User: How can a small helical protein grip a mostly nonpolar surface with charged residues at its edges? The target is a DUF3703 domain-containing protein from Comamonadaceae.

Target sequence: MKLEKTAATDVYLQLIREFDARTSESVEARWEYLTAAHIVGQHHFGLHLASHGVMLAFAARNGDWPEVVGQLFRLALVPIGHLTGKLPIGNIGRATVSAFAPMPLDERSRGLLAETFRTKAERGELQPASGLSNDV

Starting minibinder, 91 residues: SERDANGLTPEERAHNLKMKKKALRALEAILRTAKTQLKTLKALHAYYTARAGTIGGAAEIAAIAEERVDDMKQMIRDLRLLKREFKDMIN

A model of the two together, with the target as the first chain:
Amino acid sequence: MKLEKTAATDVYLQLIREFDARTSESVEARWEYLTAAHIVGQHHFGLHLASHGVMLAFAARNGDWPEVVGQLFRLALVPIGHLTGKLPIGNIGRATVSAFAPMPLDERSRGLLAETFRTKAERGELQPASGLSNDV
Amino acid sequence: SERDANGLTPEERAHNLKMKKKALRALEAILRTAKTQLKTLKALHAYYTARAGTIGGAAEIAAIAEERVDDMKQMIRDLRLLKREFKDMIN
């Protein structure tokens, strides 16, 4: 999903605020906010860096050291991706998926984005069923 | 094996320490890479700033590069803080 920078920033920050506020939710539920934020922010350099920075910090707090290493790798790729234009649409940004794989929006990410767009008085169209089609 | 307050066995704690040390080494490597990328972005900023009056679109590219330089500086500051935290957790 590609939004203009101002709209992407607004949606991104709302998702991060929700992530910050939901300290009682499971780790996996909280990751859903961060993956939605990466999908929205990945086409804008500063937001892309910020999304991986938050993911990195969250992974470190959870002791998920493989995720920490994966996020560090992805931070180094951000400038390269923006110079080459190789920014995979819908990529959730987790170390569990290829950094180069385009991904359809899953139902949870679509729902979170739709709720965020409702706050902004707008809702986007989503791709079909989730899955790592380029990983298989 | 006896679990600690976090529910971890001695074997799990030893594995976690090994992984923390690996993460610290990766962080140090990524910091070196990020500093090189910042140097490149600064050079791009300077190149297009100098040509803003002669190459069409150079002023816009220079403004983008300046913003990206600032973003990279912030990331590097954040990584330095995280590096200090990793060292504290290991020591």
């Amino acid at each position: 999903m590609k939004l203009e920078k101002t709209a992407a920033t607004d949606v991104y920050l709302q998702l991060i605020r929700e992530f910050d506020a939901r300290t009682s939710e499971s780790v996996e539920a909280r990751w859903e906010y961060l993956t939605a934020a990466h999908i929205v922010g990945q086409h804008h350099f500063g937001l892309h860096l910020a999304s991986h920075g938050v993911m990195l910090a969250f992974a470190a707090r959870n002791g998920d050291w493989p995720e920490v290493v994966g996020q560090l790798f992805r931070l180094a790729l951000v400038p390269i991706g923006h110079l080459t234009g190789k920014l995979p649409i819908g990529n959730i940004g987790r170390a569990t998926v290829s950094a180069f794989a385009p991904m359809p929006l899953d139902e949870r990410s679509r729902g979170l984005l739709a709720e965020t767009f409702r706050t902004k008085a707008e809702r986007g169209e989503l791709q079909p069923a989730s899955g790592l089609s380029n990983d298989v | 094996s006896e679990r600690d307050a976090n529910g971890l066995t001695p074997e799990e704690r030893a594995h976690n320490l090994k992984m923390k040390k690996k993460a610290l080494r990766a962080l140090e490597a990524i910091l070196r890479t990020a500093k090189t990328q910042l140097k490149t972005l600064k050079a791009l900023h300077a190149y297009y700033t100098a040509r803003a009056g002669t190459i069409g679109g150079a002023a816009e590219i220079a403004a983008i590069a300046e913003e990206r330089v600032d973003d990279m500086k912030q990331m590097i500051r954040d990584l330095r803080l995280l590096k200090r935290e990793f060292k504290d957790m290991i020591n």

Model: It has to shield that surface from water while leaving polar groups solvated or paired. Two binder helices face the target. All structures here are computer models, and effects on binding are predicted from them, not measured.

User: What happens if binder Ile30 is mutated to Met?

Model: Ile30, on the first helix, rests against target Leu72. The variant comes out ahead in the prediction and becomes the working design. Met30 keeps that contact and adds target Leu75 and Ala76, probably because its longer, flexible side chain reaches more nonpolar surface.

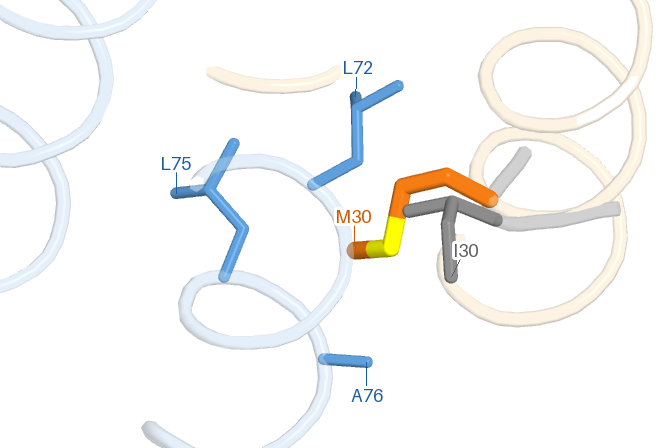
Ile30 to Met, with the old side chain gray, the new one orange, and target Leu72, Leu75 and Ala76 blue. Only one of the repeated predictions is pictured each time, with dashes for its possible hydrogen bonds; only those that persist from model to model count as bonds in the text.

User: What about His15 to Phe with Lys20 to Leu?

Model: On the first helix, His15 has no lasting target contact, while Lys20 lies against target Trp65. The prediction puts this variant ahead, so both mutations are kept. The binder adopts a different pose, with Phe15 and Leu20 both meeting Trp65. Nonpolar side chains plausibly suit its broad indole ring, though neither mutation can be credited alone.

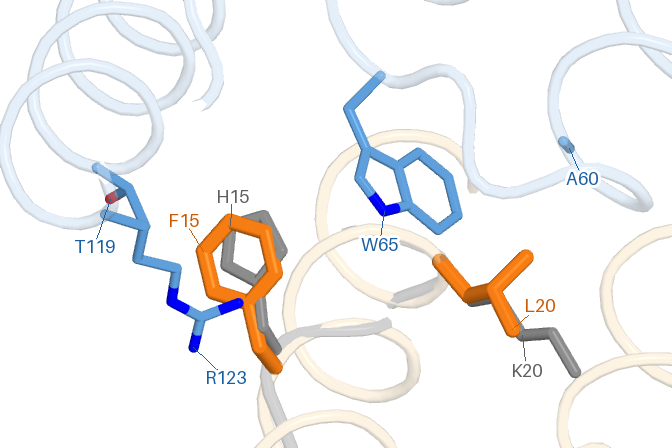
Lys20 to Leu and His15 to Phe near target Ala60, Trp65, Thr119 and Arg123, with the old binder overlaid on the new pose.

User: And Lys22 to Ala with Gln37 to Thr?

Model: Neither first-helix residue holds a target contact in the current pose. The variant comes out far behind and is dropped. The binder shifts, but neither replacement engages the target, so the contacts leave this loss unexplained.

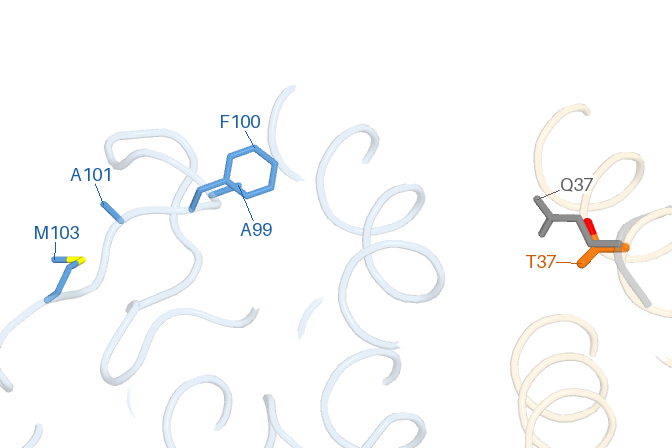
Gln37 to Thr, with target Ala99, Phe100, Ala101 and Met103.

User: How does Ala23 to Val with Arg68 to Ala fare?

Model: Ala23, on the first helix, grazes target Val68 and Leu72; Arg68, on the second, leans on target Leu83. The prediction is about level, so the working design stays. In a shifted pose, Val23 meets target Leu72 and Ala68 brushes target Lys86. Binder Glu67 gains a salt bridge to that lysine, and binder Phe86 reaches target Ala57. However, binder Leu27, Leu82 and Met89 lose target Leu72, Leu56 and Ala60, respectively. The gains and losses may cancel.

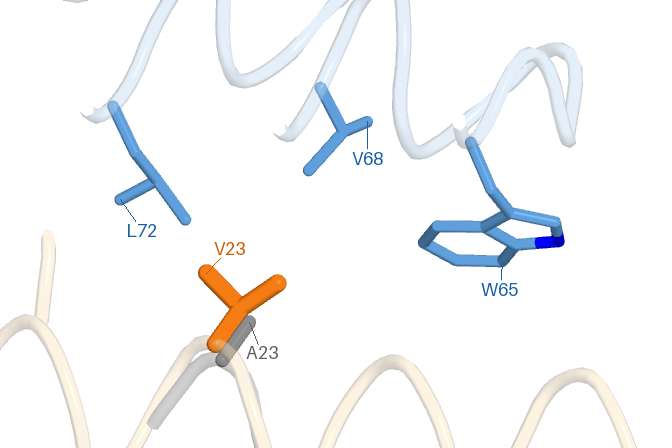
Ala23 to Val near target Trp65, Val68 and Leu72, with the old binder overlaid on the new pose.

User: What about Glu11 to Gln with Leu20 to Ala?

Model: Glu11, early in the first helix, has no regular partner, while Leu20 touches target Trp65. This variant falls behind. Gln11 finds no partner either, Ala20 only skims Trp65, and binder Met89 loses target Ala57. Less cover for the tryptophan is a likely cause, although the two mutations are not separated.

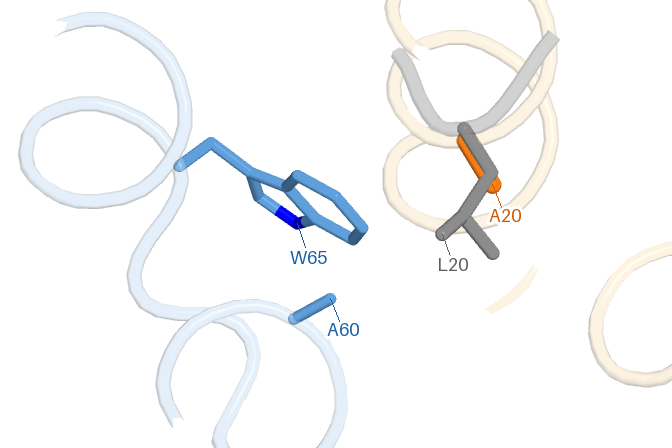
Leu20 to Ala, with target Ala60 and Trp65.

User: And Arg32 to His with Ala34 to Asn?

Model: Both sit on the first helix without consistently touching the target. The variant comes out about even and is not adopted. Although the pose shifts, neither new residue joins the interface, which may be why little changes.

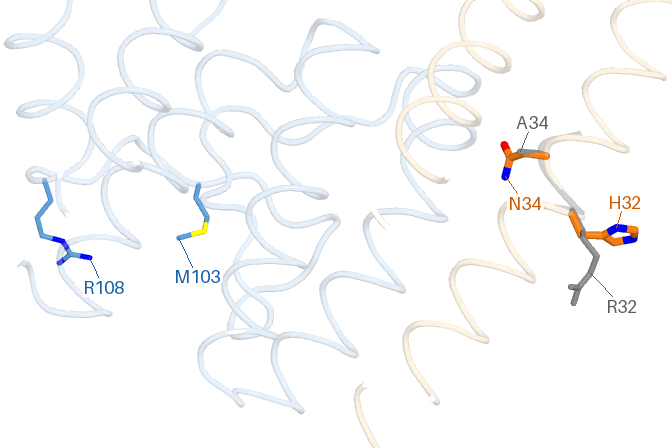
Arg32 to His and Ala34 to Asn, with target Met103 and Arg108.

User: What does Ala26 to Val do?

Model: Ala26, on the first helix, sits against target Leu72. The prediction is essentially unchanged. Val26 touches the same leucine while binder Met30 loses it, so the extra bulk may merely redistribute the packing. Alanine stays.

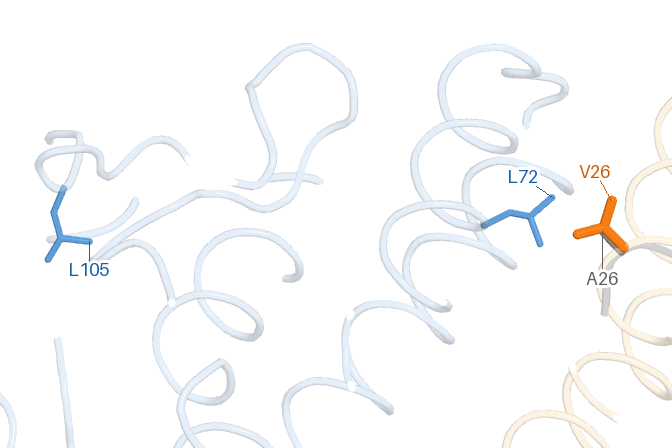
Ala26 to Val, with target Leu72 and Leu105.

User: And Ala26 to Ser?

Model: Starting from the same alanine against target Leu72, this variant also comes out level and is not kept. Ser26 retains the contact, and binder Gln37 picks up target Phe100. The position seems to tolerate small side chains, even a polar one.

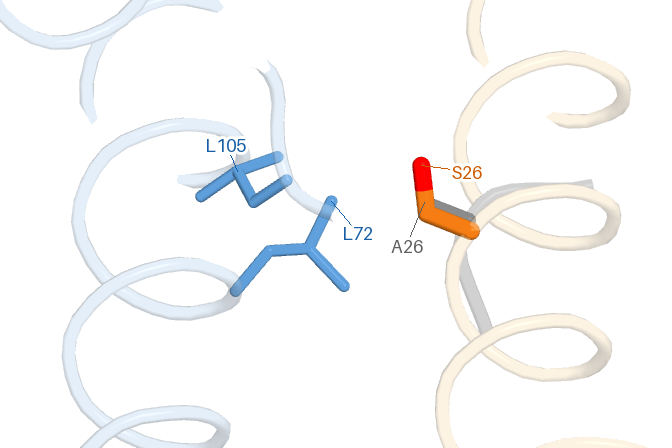
Ala26 to Ser, with target Leu72 and Leu105.

User: How about Tyr48 to Thr with Ala65 to Met?

Model: Tyr48 on the first helix and Ala65 on the second both lack stable target contacts. The pair comes out behind. The replacements lack them too, and the pose shifts. Altered packing within the binder is possible, but the contacts offer no explanation.

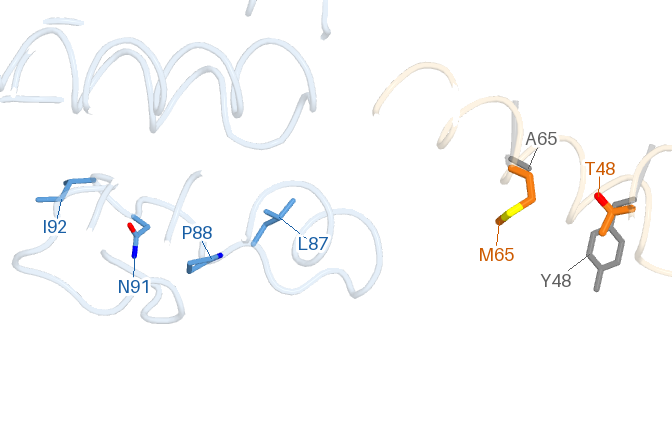
Tyr48 to Thr and Ala65 to Met, with target Leu87, Pro88, Asn91 and Ile92.

User: What happens with binder Phe86 to Arg?

Model: Phe86, late in the second helix, lies across target Leu56 and Ala60. The variant lands far behind in the prediction. No reliable bound arrangement emerges, so its contacts are unknown. Placing a charge against this nonpolar patch probably costs hydration while sacrificing the ring's packing.

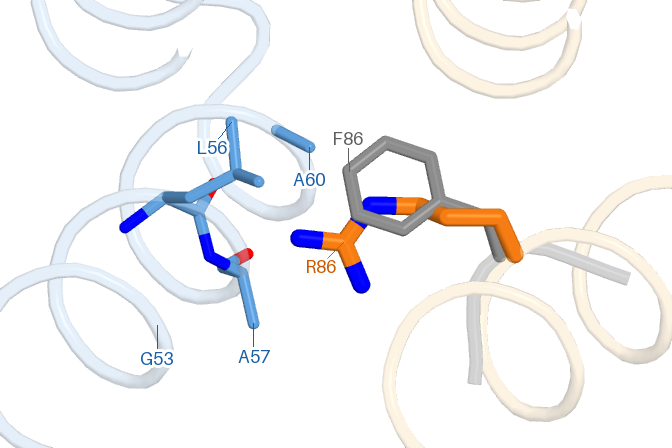
Phe86 to Arg, overlaid on the earlier design's pose, with target Gly53, Leu56, Ala57 and Ala60.

User: And Arg68 to Ala with Asp71 to Asn?

Model: On the second helix, Arg68 touches target Leu83 and Asp71 touches target Phe45. This variant comes out ahead and becomes the working design. The pose shifts: Ala68 has no lasting contact, Asn71 stays on Phe45, and binder Met30 loses target Leu72. A neutral amide may be easier than a carboxylate to shelter beside an aromatic ring. Still, Asn71 is not tested alone, and the earlier Ala68 variant also carries another mutation, so the credit belongs to the pair.

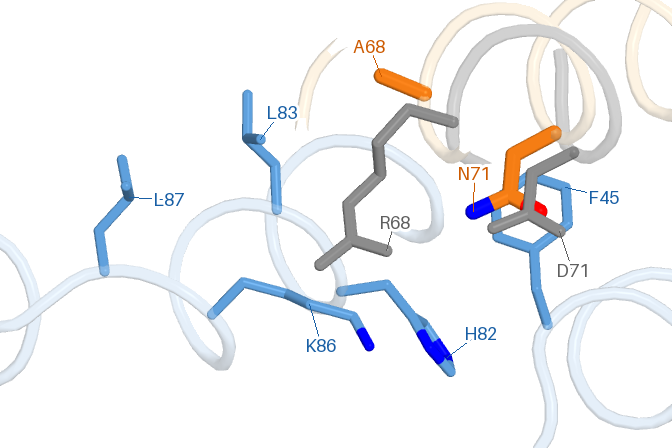
Asp71 to Asn and Arg68 to Ala, with target Phe45, His82, Leu83, Lys86 and Leu87.

User: What about Met30 to Arg with Asn71 to Val?

Model: Met30 now covers target Leu75 and Ala76, and Asn71 meets target Phe45. The prediction puts the variant far behind, with no trustworthy placement on the target. Arginine probably suits that nonpolar patch poorly, and branched valine may weaken the helix; either could contribute.

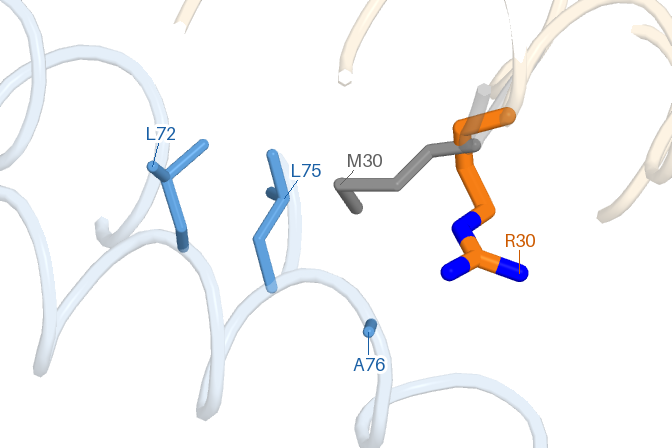
Met30 to Arg, overlaid on the earlier design's pose, with target Leu72, Leu75 and Ala76.

User: How does Leu20 to Tyr with Asn71 to Leu fare?

Model: Leu20 rests on target Trp65, and Asn71 on target Phe45. The variant comes out far behind. Tyr20 touches target Trp65 and Ala60, hydrogen bonding to the latter's backbone, while Leu71 spans target Phe45 and Leu83. Binder Ala68 gains target Leu83 and binder Gln74 gains target Phe45, but binder Met72 loses target Pro79. These contacts do not readily explain so large a setback, and they show that added contacts need not improve predicted binding.

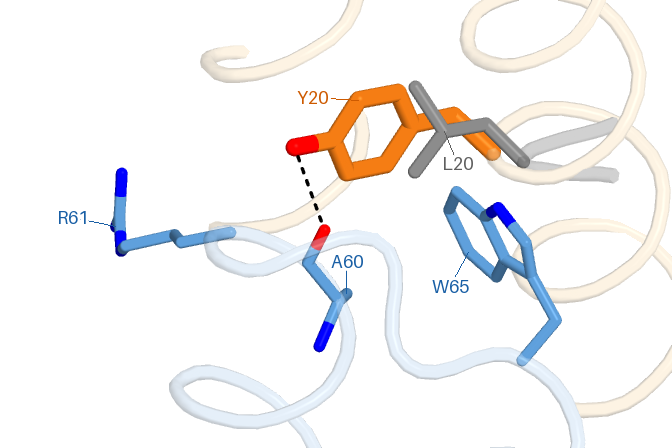
Leu20 to Tyr, with target Ala60, Arg61 and Trp65.

User: And Gln74 to Pro?

Model: Gln74, within the second helix, lightly brushes target Phe45 and Leu49. This variant ends up behind the working design. Pro74 settles against Phe45, but proline lacks the backbone NH needed for a helical hydrogen bond, so it probably strains the helix.

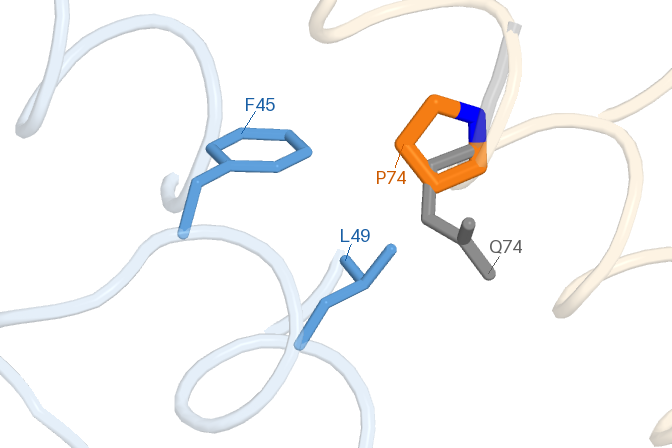
Gln74 to Pro, with target Phe45 and Leu49.

User: What does Ala23 to Glu do?

Model: Ala23 just reaches target Val68 and Leu72. The mutation leaves the variant far behind, without a dependable pose. Since valine appears tolerated here in the earlier paired variant, the likely problem is a longer, charged side chain among nonpolar neighbours.

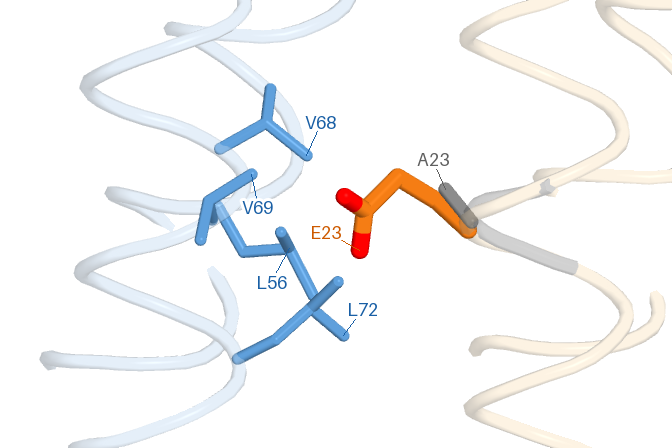
Ala23 to Glu, overlaid on the earlier design's pose, with target Leu56, Val68, Val69 and Leu72.

User: What about Leu27 to Tyr with Glu85 to Asp?

Model: Leu27, on the first helix, contacts target Leu72; Glu85, on the second, lies against target Arg61 and forms a salt bridge with it. The variant comes out far behind, and its position on the target is uncertain. Tyrosine may crowd the interface, and the shorter aspartate may reach the arginine poorly, but their effects cannot be separated.

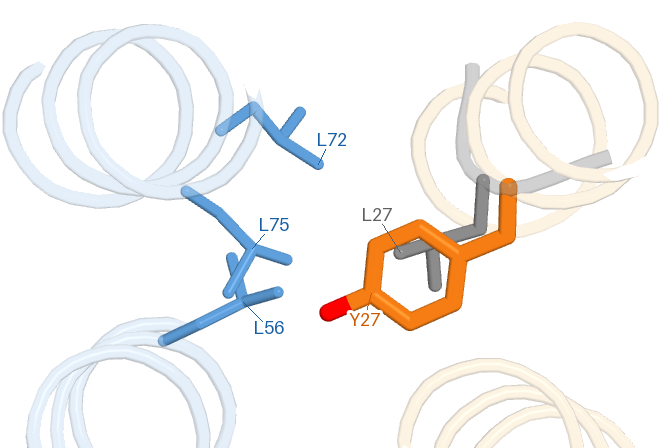
Leu27 to Tyr, overlaid on the earlier design's pose, with target Leu56, Leu72 and Leu75.

User: Which design is best overall?

Model: It carries His15 to Phe, Lys20 to Leu, Ile30 to Met, Arg68 to Ala and Asp71 to Asn. It comes out far ahead of the start in the prediction, with a confidently modelled interface.

Final sequence: SERDANGLTPEERAFNLKMLKKALRALEAMLRTAKTQLKTLKALHAYYTARAGTIGGAAEIAAIAEEAVDNMKQMIRDLRLLKREFKDMIN

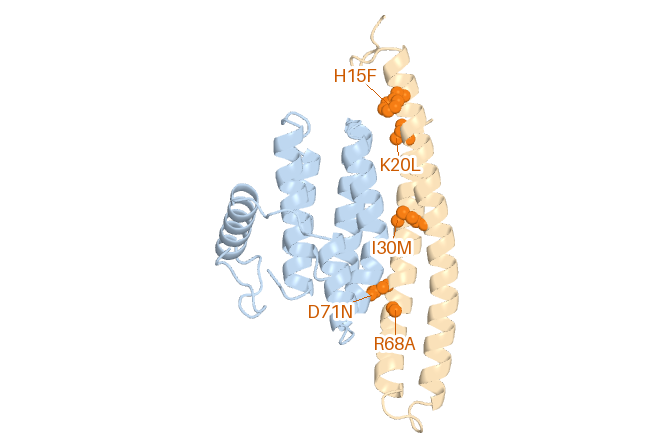
The whole final complex, with the target pale blue, the binder pale orange, and side chains that differ from the start as orange spheres.

User: What does this target want from a binder?

Model: The predictions favor a largely nonpolar face across both helices. On the first, binder Phe15, Met19 and Leu20 gather around target Trp65, with binder Asn16 supplying a hydrogen bond. Binder Ala26 and Leu27 meet target Leu72, and flexible Met30 reaches target Leu75 and Ala76.

On the second helix, neutral Asn71 meets target Phe45, while binder Met72 and Met75 together cover target Pro79 and Leu49. The large nonpolar side chains of binder Leu82, Phe86 and Met89 cover the patch formed by target Gly53, Leu56, Ala57 and Ala60. At the edges, binder Glu67 and Glu85 pair with target Lys86 and Arg61.

The predictions disfavor glutamate at binder position 23, arginine at 86 and proline at 74. Less certainly, because the mutations come in pairs, they disfavor arginine at 30 and favor keeping leucine at 20 and 27, asparagine at 71 and glutamate at 85.